The starting design is a nanobody (VHH) directed at a DUF2344 domain-containing protein from an Omnitrophica bacterium. All structures and all effects on binding described here are computed by a prediction model, not measured in the laboratory.

Target sequence: MQKLIVRYSKTGLMIYISQLDLLRVFQRALRRAQLPFVLTKGFNPHPKISFKRALKLGVESYDEEATFYLETPMEPELFRQKIQAQLPEGIKILSVKSEFL

Starting design: QVQLVESGGGLVQPGGSLRLSCAASGSISSIDIMGWYRQAPGKQRELVAHINIDGYTGYADSVKGRFTISRDNAKNTVYLQMNSLKPEDTAVYYCNEIPRAALLAPGPLDEAYMSWGQGTQVTVSS

Residues are numbered sequentially along each chain, without an antibody numbering scheme. The binder's I33 in CDR1 and H50 and N52 in CDR2 gather around target Y16, while binder Y56 rests on target L57. In CDR3, I98, L103 and L104 cover a hydrophobic patch formed by target L13, M14, I17 and V25, and R100 makes a salt bridge with target D21. Further along that loop, P106 and G107 meet the target stretch from Q86 to E89.

Each variant carries one mutation and is compared with the template, the best design so far.

## Variant 1: P108->D

Binder P108, in CDR3, only grazes target E89. With aspartate here, predicted binding is much weaker. The model cannot place the binder reliably. Proline may be holding the loop in shape, and a negative charge beside E89 would be repelled.

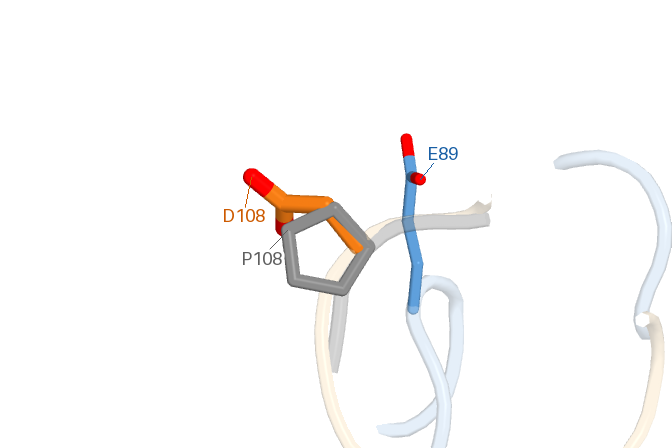
P108->D near target E89, with the old side chain in gray, the new one in orange and target residues in blue. These views use one predicted model apiece and draw its polar contacts as dashes; the discussion ignores those that don't recur across predictions.

## Variant 2: P106->S

In the same loop, binder P106 lies against target Q86. Serine lowers the predicted affinity. It still touches Q86 and also reaches target L87, so lost contact is not the explanation. More likely, the loop misses the stiffness of the proline ring.

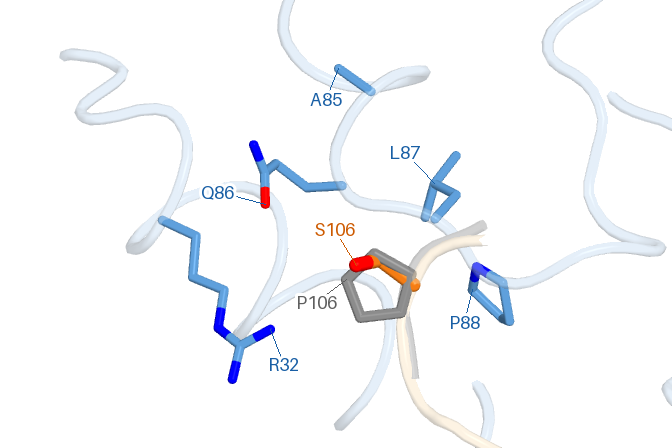
P106->S with target R32 and A85 to P88.

## Variant 3: Y56->W

Binder Y56, in CDR2, rests on target L57. Predicted affinity is essentially unchanged with tryptophan, and the template stays. The larger ring meets the same leucine and finds no new partner, so extra aromatic surface seems to add nothing.

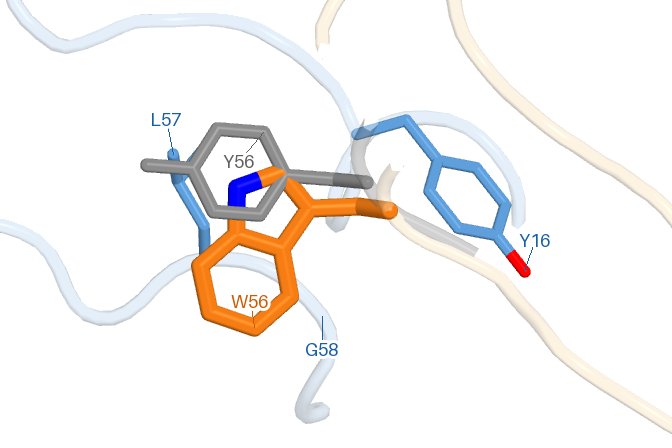
Y56->W with target Y16, L57 and G58.

## Variant 4: G107->K

The backbone of binder G107, in CDR3, hydrogen-bonds to the backbone of target L87 and E89. Lysine is expected to hurt badly. No trustworthy complex emerges, even though a positive charge might seem to suit E89. Such a close approach between main chains probably leaves little room for a side chain.

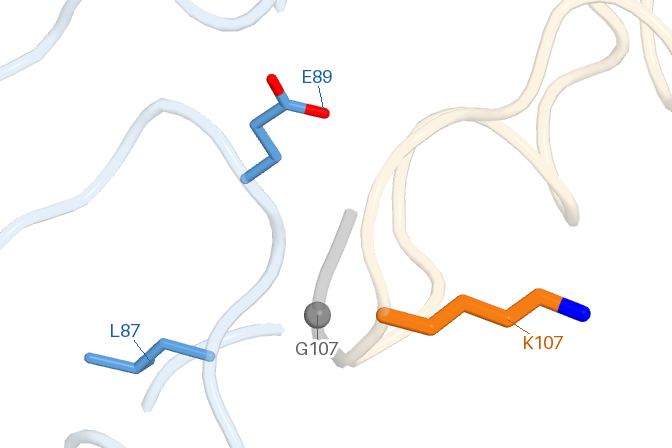
G107->K with target L87 and E89.

## Variant 5: L103->R

Binder L103, in CDR3, nestles among target L13, M14 and I17. The arginine variant has weaker predicted binding. R103 keeps L13 and M14 and hydrogen-bonds to the L13 backbone, but it loses I17, while binder L104 picks up M14. The new bond apparently does not repay the cost of putting a charge on a hydrophobic patch.

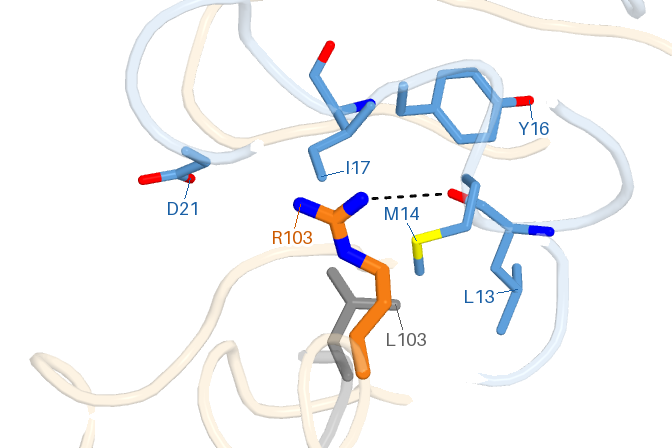
L103->R with target L13, M14, Y16, I17 and D21.

## Variant 6: R100->Y

Binder R100, in CDR3, forms the salt bridge with target D21. With tyrosine, predicted affinity is higher, and this variant becomes the template.

Y100 lies against target I17 and D21 and hydrogen-bonds to both D21 and the backbone of S18. The surroundings shift too. Binder L47 and H50 reach target L13, the H50 backbone bonds to target Y16, and N52 gives up its bond to the Y16 backbone. Binder D32 also no longer sits near the like charge of D21. Tyrosine probably suits this spot because it serves hydrophobic and polar neighbors at once.

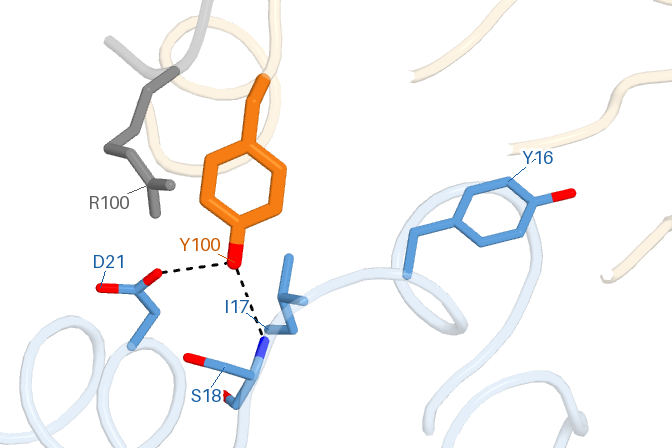
R100->Y with target Y16, I17, S18 and D21.

## Variant 7: L109->Y

In the new template, binder L109 of CDR3 hydrogen-bonds through its backbone to target E89. Predicted affinity falls sharply on changing it to tyrosine. Y109 touches target L13 instead, and binder L47 loses its own contact there. Binder Y56 also lets go of target Y16 and G58. The ring may compete for L13 and nudge the binder out of position.

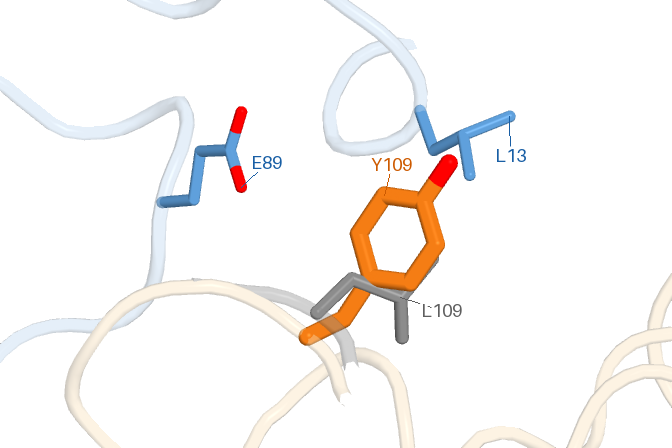
L109->Y with target L13 and E89.

## Variant 8: L103->Y

Binder L103 still contacts target L13, M14 and I17. Tyrosine makes predicted binding far weaker. The model finds no dependable arrangement of the two proteins, so there are no new contacts to read. A rigid ring with a polar tip may fit poorly where a branched aliphatic chain sat.

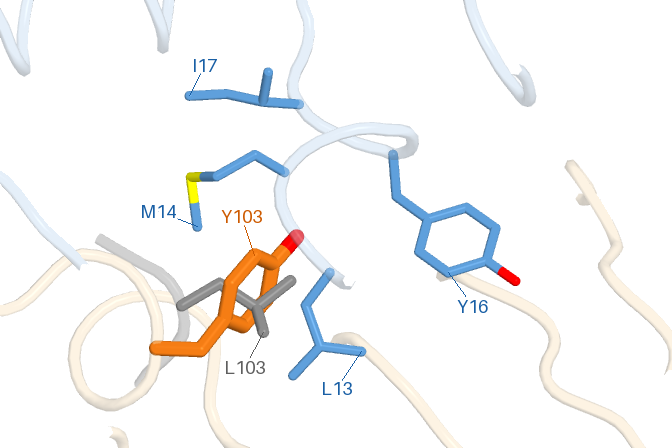
L103->Y with target L13, M14, Y16 and I17.

## Variant 9: Y56->I

Binder Y56 now touches target G58 and bonds through its backbone to target Y16. Isoleucine is expected to help, and it joins Y100 in the template.

I56 keeps the backbone bond and lies against target Y16 and L57. The backbone of binder I51 also gains a bond to Y16, while binder L104 loses contact with target D21. Since tryptophan made no difference here, a compact hydrophobic side chain may let CDR2 close around Y16 better than either ring does.

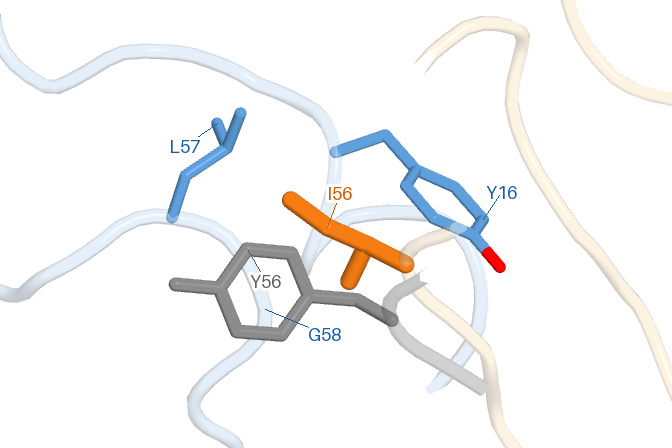
Y56->I with target Y16, L57 and G58.

## Variant 10: G107->D

Binder G107 retains its main-chain bonds to target L87 and E89. Predicted affinity is lower with aspartate. D107 makes no lasting contact with the target, though binder L104 regains D21. Both charges have now been unfavorable here, which points to a need for glycine's small size or backbone freedom.

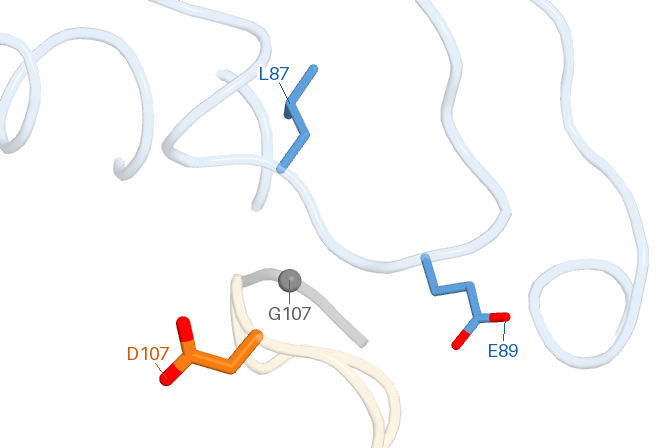
G107->D with target L87 and E89.

## Variant 11: H50->I

Binder H50, in CDR2, touches target L13, I15 and Y16, and hydrogen-bonds to Y16 through both side chain and backbone. The isoleucine variant shows much lower predicted affinity.

I50 keeps only a nonpolar contact with Y16. Binder I33 and I51 lose Y16, and L47 loses L13. New contacts from binder N52 to the Y16 backbone and from L104 to target M14 do not compensate. Histidine's combination of a flat ring and hydrogen bonding likely organizes this whole region.

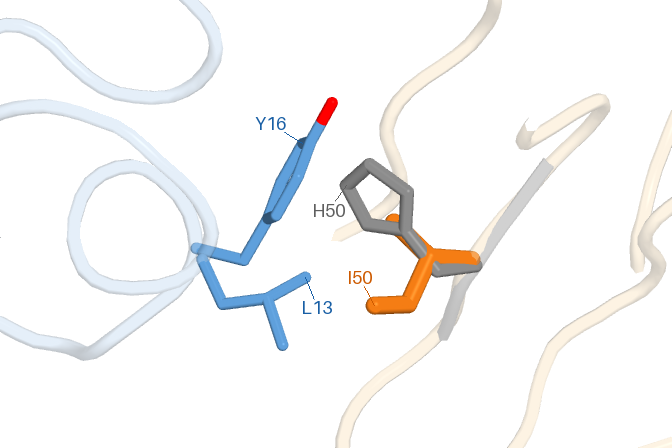
H50->I with target L13 and Y16, the old binder laid onto the new pose.

## Variant 12: I33->F

Binder I33, in CDR1, leans on target Y16. Phenylalanine is expected to hurt considerably. F33 still touches Y16, but binder H50 loses its hydrogen bonds to that residue and L47 leaves target L13. Again, binder N52 bonds to the Y16 backbone and L104 meets target M14. The added bulk seems to push Y16 out of its arrangement with H50.

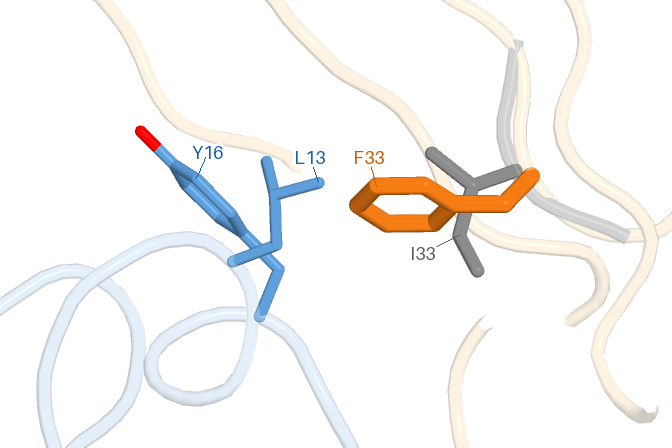
I33->F with target L13 and Y16, the old binder laid onto the new pose.

## Variant 13: L103->Y

This mutation returns on the template that includes I56, where binder L103 still sits among target L13, M14 and I17. Predicted binding is once more much weaker. The binder's placement is again uncertain, suggesting that the difficulty is local to position 103 and is not relieved by the change in CDR2.

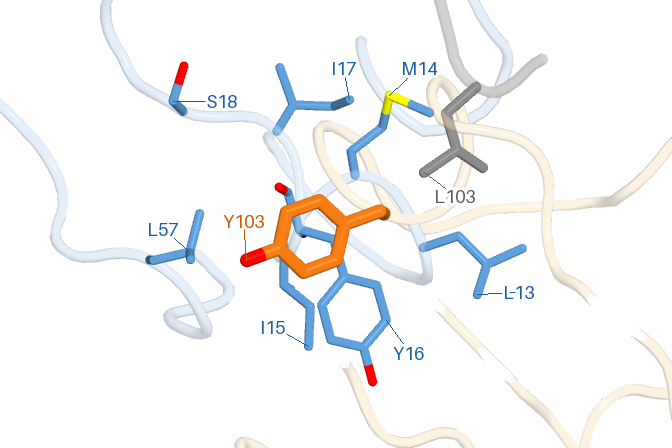
L103->Y with target L13 to S18 and L57, the variant laid onto the earlier design's pose.

## Variant 14: Y100->G

Binder Y100 rests on target I17 and D21 and hydrogen-bonds to D21 and the S18 backbone. Removing its side chain lowers predicted affinity.

G100 has no stable contact with the target. Binder H50 also loses its bonds to target Y16, and L47 loses L13. Binder N52 and the binder's own G58 now bond to Y16, and L104 touches target M14. Tyrosine's earlier advantage therefore seems to come from its own contacts, beyond the mere removal of arginine.

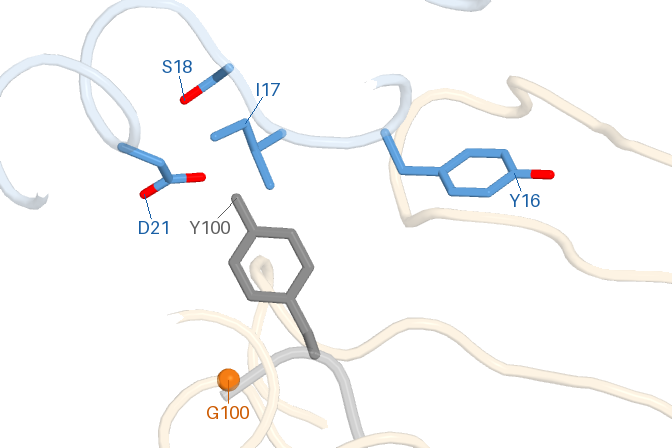
Y100->G with target Y16, I17, S18 and D21.

## Variant 15: L103->F

Phenylalanine, a ring without a hydroxyl, replaces binder L103 in the patch of target L13, M14 and I17. Predicted affinity is far lower.

F103 touches the same residues, but binder Y100 loses target I17 and its bond to the S18 backbone. Binder I56 shifts from target L57 to G58. The ring probably crowds Y100. Arginine, tyrosine and phenylalanine are all larger than leucine, so shape appears to matter here as well as hydrophobicity.

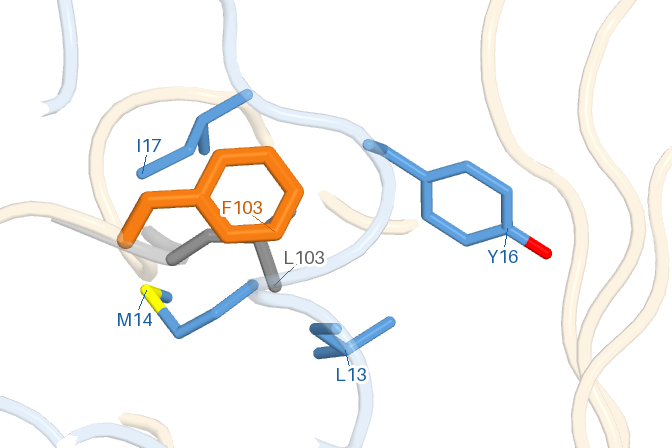
L103->F with target L13, M14, Y16 and I17.

## Variant 16: I33->V

Valine shortens binder I33, which leans on target Y16, by one carbon. Predicted binding is stronger, and V33 is carried forward in the template. It still touches Y16 and no other contact changes, so the contacts do not explain the gain. Taken with the phenylalanine result, it suggests a tight space that favors a small side chain.

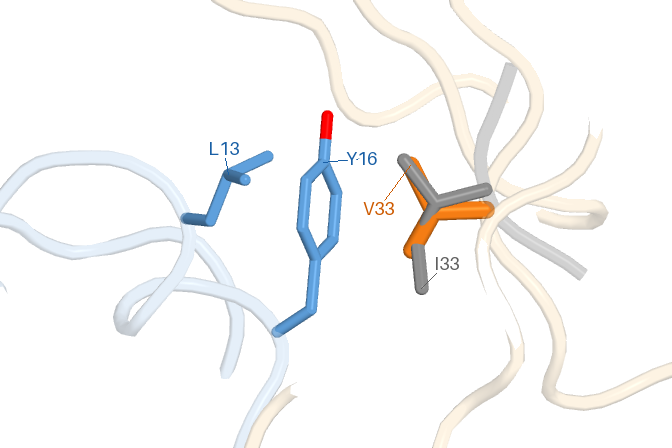
I33->V with target L13 and Y16.

## Variant 17: A105->S

Binder A105, in CDR3, only brushes target R28 and P88. Serine leaves predicted affinity about the same, and the template keeps alanine. S105 makes equally faint contacts, while binder P106 loses its contact with R28. A small polar group seems to be tolerated without finding a partner.

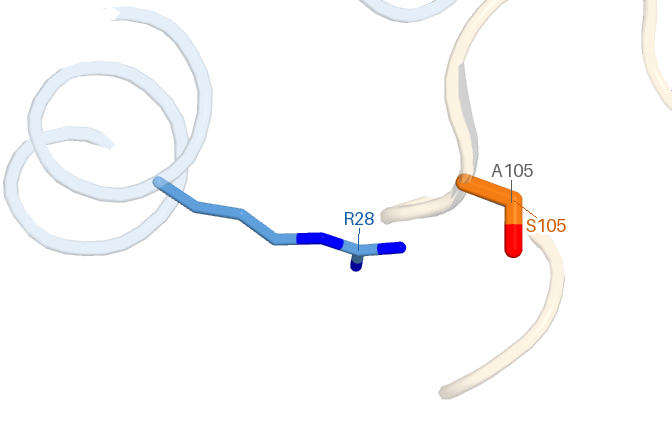
A105->S with target R28.

## Variant 18: P106->G

In this template, binder P106 sits against target R28 and Q86. Glycine is expected to hurt. G106 only skims R28, Q86, L87 and P88, and binder G107 loses its backbone bond to target E89, although L104 gains D21. Together with the serine result, this suggests that proline braces the loop and positions G107.

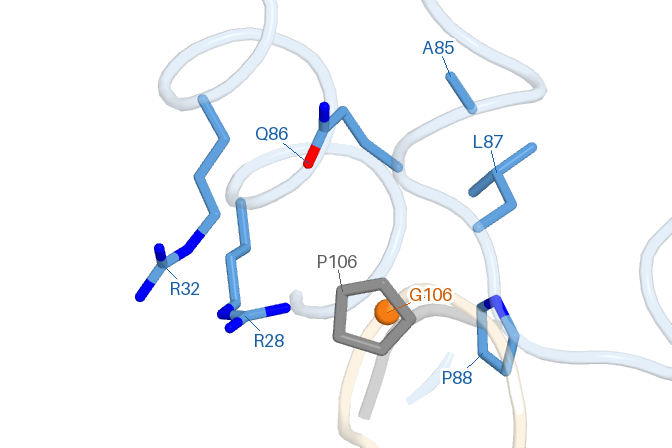
P106->G with target R28, R32 and A85 to P88.

## Variant 19: A105->P

Proline replaces binder A105, which makes only slight contact with target R28 and P88. Predicted binding becomes much weaker. The model no longer settles on a credible complex. Because serine is tolerated, the likely cause is the backbone: proline restricts its angles and removes its amide hydrogen.

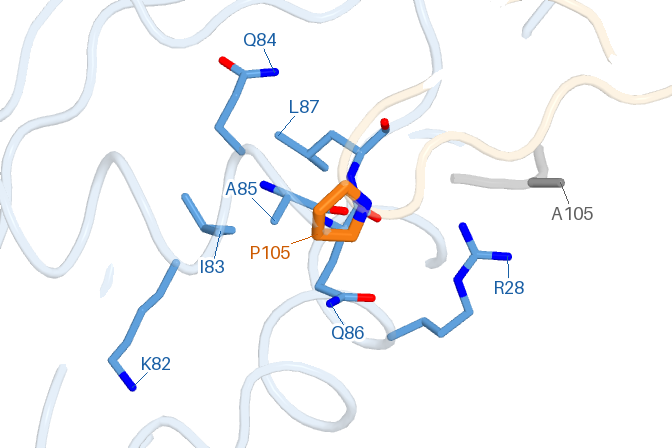
A105->P with target R28 and K82 to L87, the variant laid onto the earlier design's pose.

## What this target wants

The best design overall is variant 16, which combines I33->V, Y56->I and R100->Y. Its predicted affinity is much higher than that of the starting design, and its interface is modelled with confidence.

Final design: QVQLVESGGGLVQPGGSLRLSCAASGSISSIDVMGWYRQAPGKQRELVAHINIDGITGYADSVKGRFTISRDNAKNTVYLQMNSLKPEDTAVYYCNEIPYAALLAPGPLDEAYMSWGQGTQVTVSS

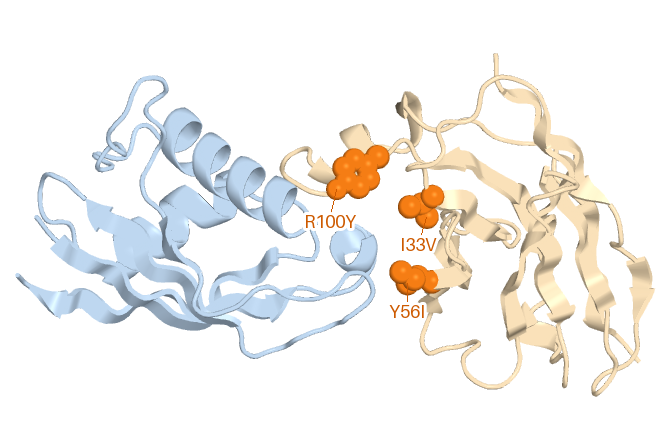
The final complex, with the target in pale blue, the binder in pale orange and the side chains that differ from the start as orange spheres.

Around target Y16, the predictions favor a close-fitting cradle. The binder supplies a small valine at 33, a hydrogen-bonding histidine at 50 and a compact isoleucine at 56, supported by the I51 backbone and N52. At target I17, S18 and D21, they favor tyrosine at binder position 100, whose ring and hydroxyl do better than arginine's salt bridge.

The hydrophobic patch of target L13, I17 and V25 is covered by binder L47, I98, L103 and L104. Of these, only 103 was varied, and leucine is preferred to every replacement tried. Against target R28 and Q86 to E89, the predictions favor preserving the shape of CDR3: alanine or serine at 105, proline at 106 and 108, glycine at 107 and leucine at 109.

The changes to avoid, by these predictions, are aromatic rings at binder positions 33, 103 and 109, charges at 103, 107 and 108, proline at 105, and removal of the H50, Y100 or P106 side chain. Several weaker variants keep their own local contacts while disturbing those of their neighbors, so each side chain is best judged by how it fits the whole interface.